The surface this nanobody covers is a stretch of mostly greasy β-strand, flanked by helices that carry arginines. It belongs to a putative pre-16S rRNA nuclease from Acidobacteriota. All structures and binding effects here are computed predictions, not laboratory measurements.

Target: MARILAVDFGEKRIGLATSDASGTLATPRRTVVRKDDGDAAERLRRFCEEEEVELVIFGIPRSPEGAESPFAARIRSFAGKFAAAAGLPVVFHEETLTSDEAARRTGARRGASLDPVAAAVLLEDFLAHRAEAGKARG

Starting binder: QVQLQESGGGLVQAGGSLRLSCAASGSDFSYEMEGWYRQAPGKEREFVAAIYIDGFIIYADSVKGRFTISRDNAKNTVYLQMNSLKPEDTAVYYCAVASATPTVSIYWGQGTQVTVSS

Here is the predicted structure of the unmutated complex.
Amino acid sequence: MARILAVDFGEKRIGLATSDASGTLATPRRTVVRKDDGDAAERLRRFCEEEEVELVIFGIPRSPEGAESPFAARIRSFAGKFAAAAGLPVVFHEETLTSDEAARRTGARRGASLDPVAAAVLLEDFLAHRAEAGKARG
Amino acid sequence: QVQLQESGGGLVQAGGSLRLSCAASGSDFSYEMEGWYRQAPGKEREFVAAIYIDGFIIYADSVKGRFTISRDNAKNTVYLQMNSLKPEDTAVYYCAVASATPTVSIYWGQGTQVTVSS
């Protein structure tokens, strides 16, 4: 099992959540205020090193028309810069909800702490989706 | 479960080319990501290139335009074509695959040495 970091990317703020070592529980961690992509990627790299992260997932919004949105492309661009800085595997997961919408739905009206909760929702969805697929295969 | 075997490393002069291969064996499932990483002595592992199940490709800036990642689904093999090699490309190259089903798993190869002489 890999320790997973979930990244809820935003142009101004980036929410972080991690799994436990077994890859089953998601814990909100912190917000990174994005100054620029290089700075943010380096700060995420340091976080991954400190927390011994082995896999990073980035949430990507689902496109209603199948074409990738400009924001999804922006997320992929940042993920590439992060991957270059961190040397860690990166995977993308289509969100069932946007990061902002998920934060509002969870009642996370406590200011700047909303971003880590959105990242935890992303990670929980990722883990649940994989667990169901595993059961179906046997 | 999944076993990865890299090949194609070796000694080459600066400006030369090598093609690395990573053959996967084991469970029959699609990989979310297949990638190449490298580690030079005394340095941390760094990302080189990745190809995703949907065909999206990412390169590190240091190799963009010189390296090309590709995959052959029939052979369950991913390739790294390395052109215009520089001494700074000297490292052990590892392939890695990420599978999200049935469980989240990361598999690493044993590595293949690439040495670029001036």

Numbering runs sequentially along each chain, not by an antibody scheme. Every replacement is in the binder, and each mutant is built from and compared with the working design, the best so far.

Would D28G, Y52K, A98N and I106L make a stronger or a weaker candidate? Far weaker, the prediction says. In CDR2, Y52 lies against the target's V90 and F92 and hydrogen-bonds to the V90 backbone, while I106 in CDR3 covers the target's L55 and P89. D28 and A98 make little or no contact. The mutant has no reliable docked position, so blame is hard to assign.

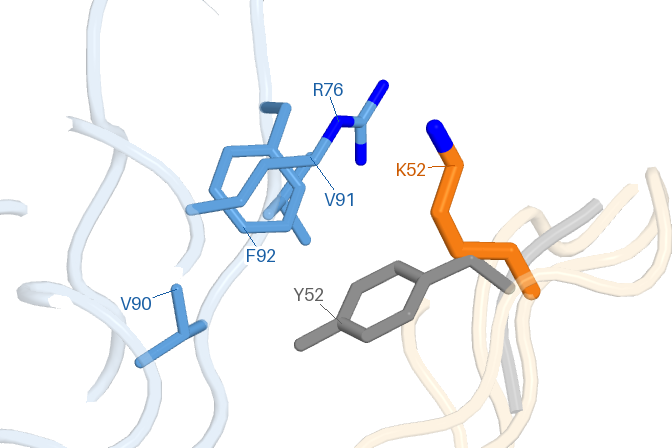
Y52K overlaid on the earlier pose near target R76, V90, V91 and F92, with the old side chain gray, the new orange and the target blue. In every panel, a dashed line is a polar contact in that particular model; the description keeps to bonds found in a majority of the models.

Should Y52R alone be considered a gain of binding? No, a large loss is predicted. The binder again finds no settled placement, and this time one replacement is responsible. A flexible, charged arginine is probably a poor substitute for a ring resting on V90 and F92.

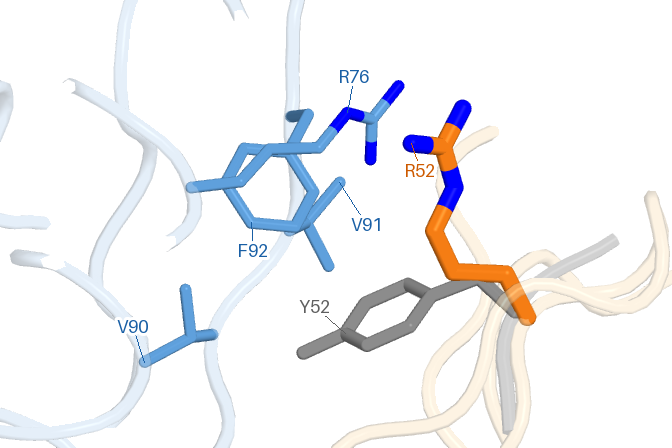
Y52R overlaid on the earlier pose, beside target R76, V90, V91 and F92.

Would D54H, F56L, T101Y and I106T make binding worse or better? Much worse, as modelled. In the working design, CDR2's D54 forms a salt bridge with the target's R76, F56 leans on that arginine, and CDR3's T101 meets the target's A133. No dependable complex emerges. Losing the charge pair could matter, as could putting polar threonine against L55 and P89.

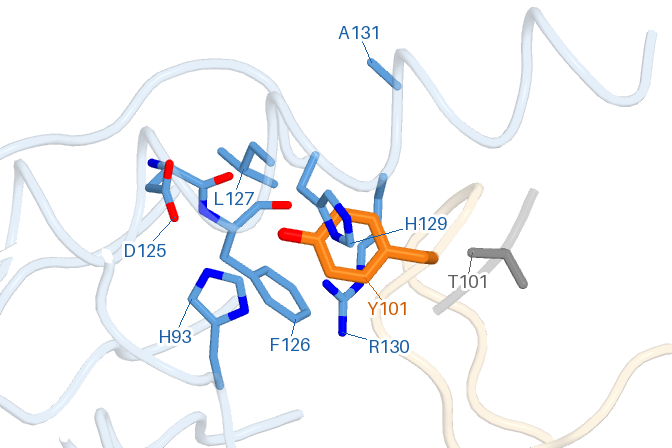
T101Y overlaid on the earlier pose, near target residues including F126, H129 and R130.

If you tried E32D, D54G, I58V and A100S, what would you anticipate? A steep decline is predicted. CDR1's E32 pairs with the target's R130, which A100 also touches, and I58 rests on the target's F92. The mutant cannot be placed with confidence. Like the previous one, it gives up the acid facing R76, though among other changes.

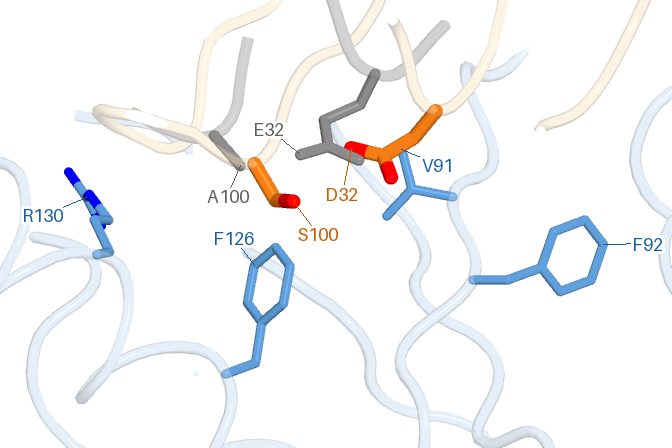
A100S and E32D, with target V91, F92, F126 and R130.

Is P102S predicted to improve on the working design? Yes, and it becomes the new working design. The CDR3 proline only grazes the target's R130 and G134, whereas serine makes a backbone hydrogen bond to R130, as does nearby S99. Removing proline's ring frees a backbone NH and may let the loop settle differently. The gain comes despite A100 easing off R130 and V104 leaving the target's I4 and F126.

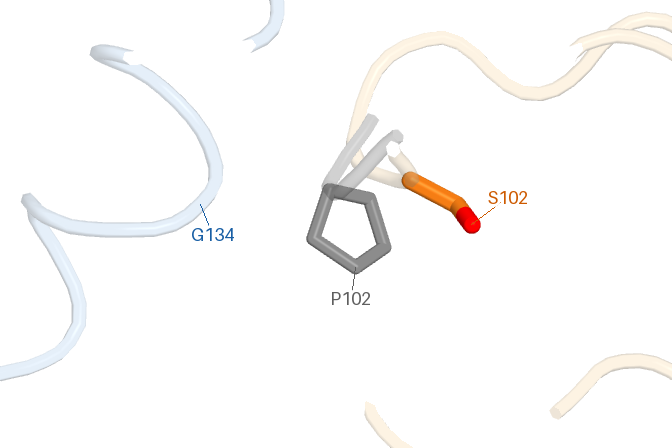
P102S beside target G134.

Would D28S, M33S, A98V and I106V give a stronger or a weaker candidate? Neither; it seems equivalent in the model, and is not kept. V98 reaches the target's L55, P89 and V91, and V106 touches L55 and P89, but S33 gives up methionine's contact with P89. Position 28 stays peripheral. Gains and losses, here and elsewhere in the interface, may cancel.

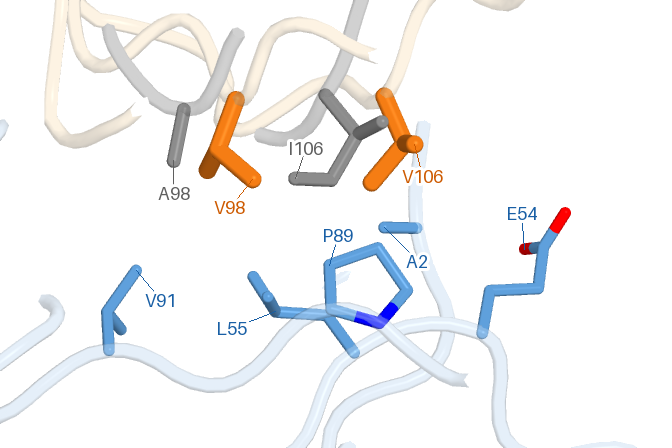
I106V and A98V, with target A2, E54, L55, P89 and V91.

Should D54Y with I58T count as a gain of binding? No, predicted binding falls sharply. Tyrosine cannot reproduce the salt bridge to R76, and threonine brings a hydroxyl to where isoleucine covers the target's G80 and F92. Either could explain why no convincing complex forms.

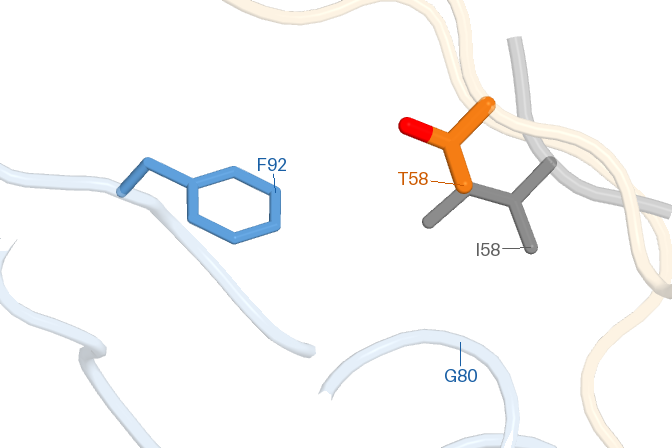
I58T, with target G80 and F92.

Would T103V and S105L make the binder worse or better? Neither, by prediction, so the working design stands. Both CDR3 positions start with only faint contacts. L105 now nestles among the target's I4, L55, F126 and R130, and V103 makes a backbone hydrogen bond to R130. The contacts do not explain why this brings no benefit.

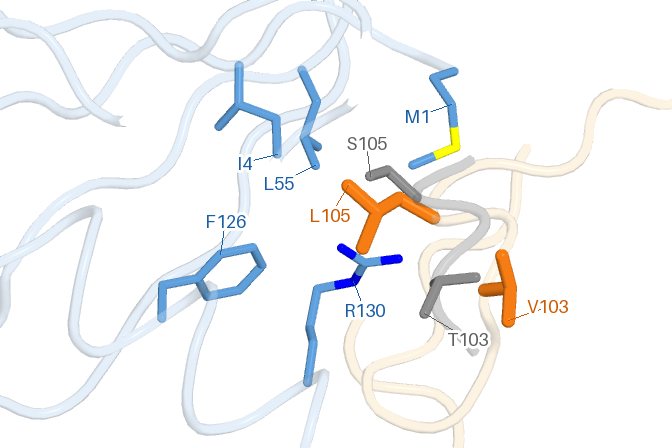
S105L and T103V, with target M1, I4, L55, F126 and R130.

What would you expect from Y52V with D54W? A large decline, as computed. Valine is greasy but lacks tyrosine's reach and hydroxyl at V90 and F92, and tryptophan offers R76 no opposite charge. The binding geometry becomes uncertain, and Y52R has already shown that a change at 52 alone can do this.

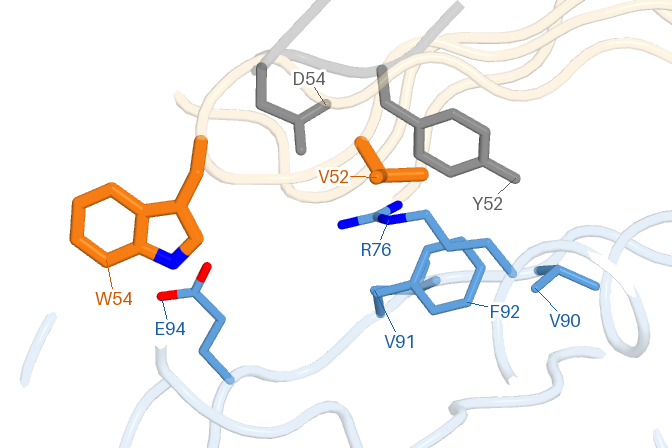
Y52V and D54W, with target R76, V90, V91, F92 and E94.

Are D28E, E32D, D54F and T103S predicted to be an improvement? No, a long step backward. D32 keeps the salt bridge to R130, and positions 28 and 103 remain marginal. F54, however, finds no lasting contact, and S102 loses its hydrogen bond. The missing bridge to R76 is a plausible cause, though it is not tested alone.

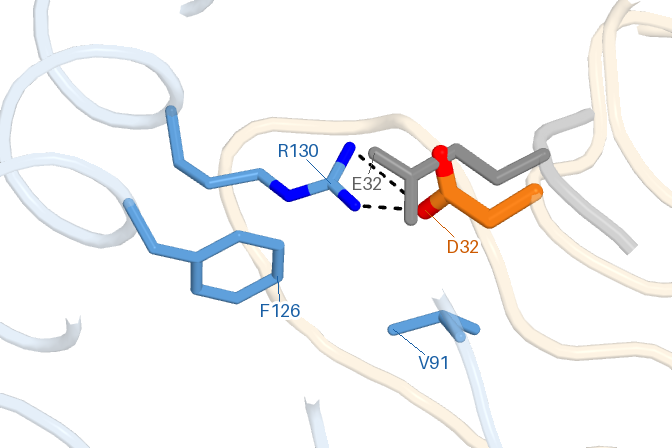
E32D, with target V91, F126 and R130.

Would D54Q with F56Y be a stronger or a weaker candidate? Weaker, the model suggests. Y56 lies against R76 and F92 just as phenylalanine does, but neutral Q54 leaves the target. I58 also slips off G80, and S102 loses its hydrogen bond. Polarity without charge seems insufficient at 54.

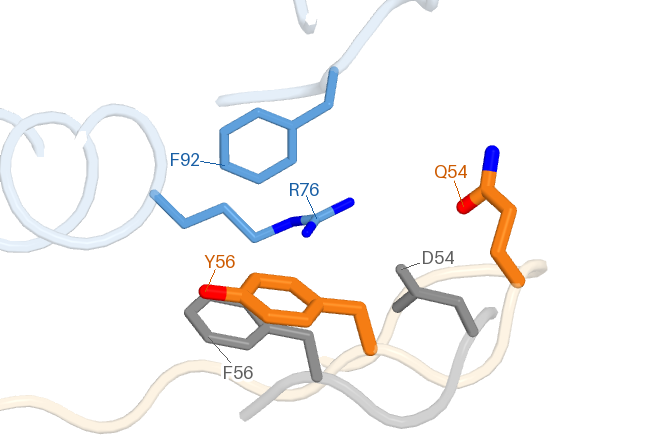
F56Y and D54Q, with target R76 and F92.

Should M33A with Y52W be considered a gain of binding? No, the computed loss is large. Alanine trims away the side chain that touches P89, while tryptophan keeps a ring at 52 but is bulkier and has no hydroxyl. No trustworthy arrangement results, which hints, without proving, that a ring alone is not enough.

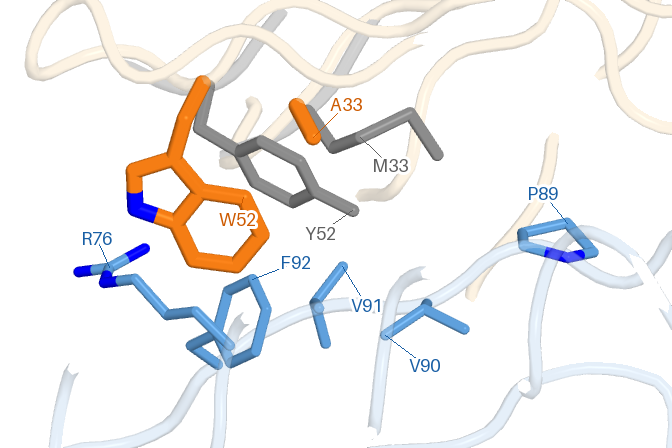
Y52W and M33A overlaid on the earlier pose, with target R76, P89, V90, V91 and F92.

Would E34R, Y52N, S102T and S105R leave binding worse or better? Far worse, according to the prediction. E34 and S105 make little or no contact, but the mutant alters S102, which bonds to R130, and strips the ring from position 52. Its placement is unresolved. Losing Y52 could be enough, so we learn little about the other replacements.

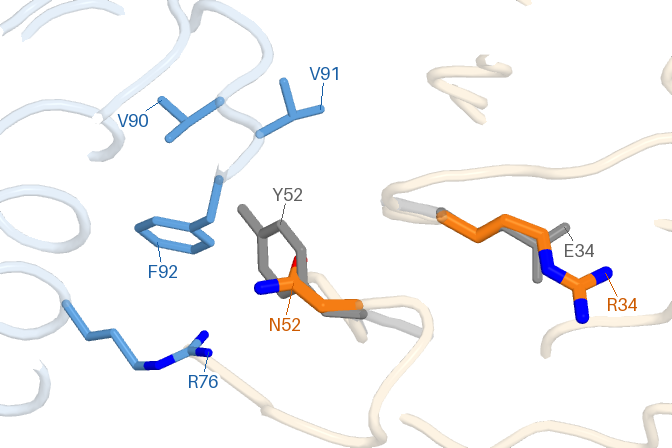
Y52N and E34R overlaid on the earlier pose, with target R76, V90, V91 and F92.

If you tried I58M with A100R, what would you anticipate? A predicted improvement, and both are carried forward. M58 keeps contact with G80 but lets go of F92. R100 reaches farther than alanine, brushing the target's H93, F126, H129, R130 and A133, while E32 loses its salt bridge to R130. These contacts do not clearly explain the gain, but that bridge looks dispensable.

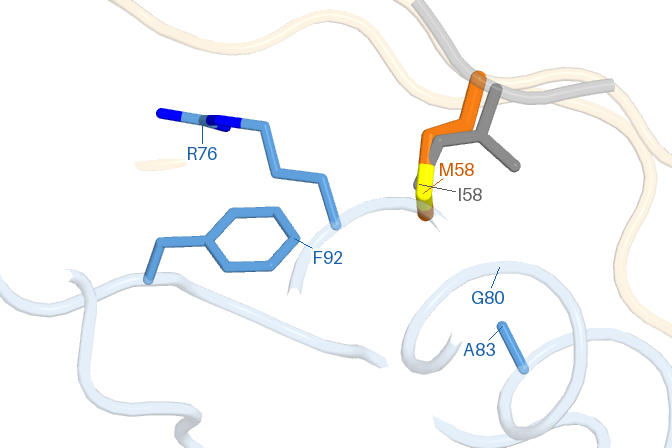
I58M, with target R76, G80, A83 and F92.

Are E32L, F56Y, A98V and S105R predicted to improve on the working design? Yes, and all are kept. E32 has been only skimming V91 and F92, whereas L32 rests on the target's F126. V98 fills space against L55 and V91, Y56 preserves the contacts with R76 and F92, and R105 has no persistent partner. M33 and Y52 also gain contact with V91. Fuller greasy coverage is a plausible reason, though no single replacement can claim the credit.

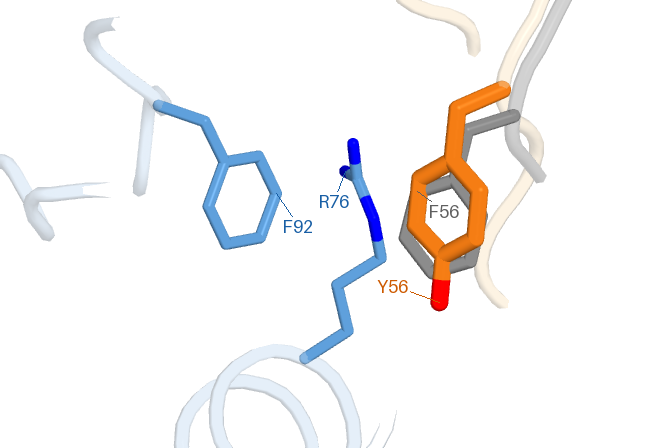
F56Y, with target R76 and F92.

This mutant is the best overall, predicted to bind far better than the start through a confidently modelled interface. It carries E32L, F56Y, I58M, A98V, A100R, P102S and S105R.

Final binder: QVQLQESGGGLVQAGGSLRLSCAASGSDFSYLMEGWYRQAPGKEREFVAAIYIDGYIMYADSVKGRFTISRDNAKNTVYLQMNSLKPEDTAVYYCAVVSRTSTVRIYWGQGTQVTVSS

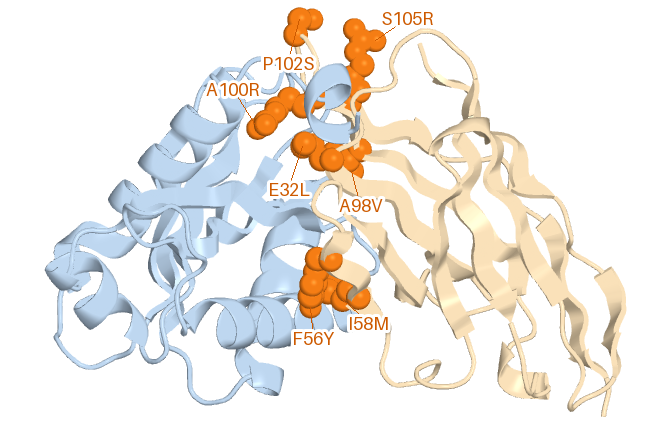
The final complex, with the target pale blue, the binder pale orange and side chains that differ from the start as orange spheres.

So what does this target want? The predictions favor tyrosine at binder position 52, lying along the target's V90 to F92 and bonding to its backbone, and aspartate at 54, paired with R76. Every mutant altering either fares worse, although only Y52R is tested alone. Beside them, position 56 suits phenylalanine or tyrosine.

They also favor greasy side chains at binder positions 32, 33, 98, 104 and 106, covering the target's I4, L55, P89, V91 and F126. In CDR3, serine is preferred to proline at 102, and the final R100 lies against F126 and H129 and hydrogen-bonds to the F126 backbone. The framework's Y37, R45, F47 and W108 hold the region from A83 to P89, but are never varied.

The predictions argue against replacing Y52, removing the charge at 54, or assuming that extra contacts, such as those of L105, must mean tighter binding.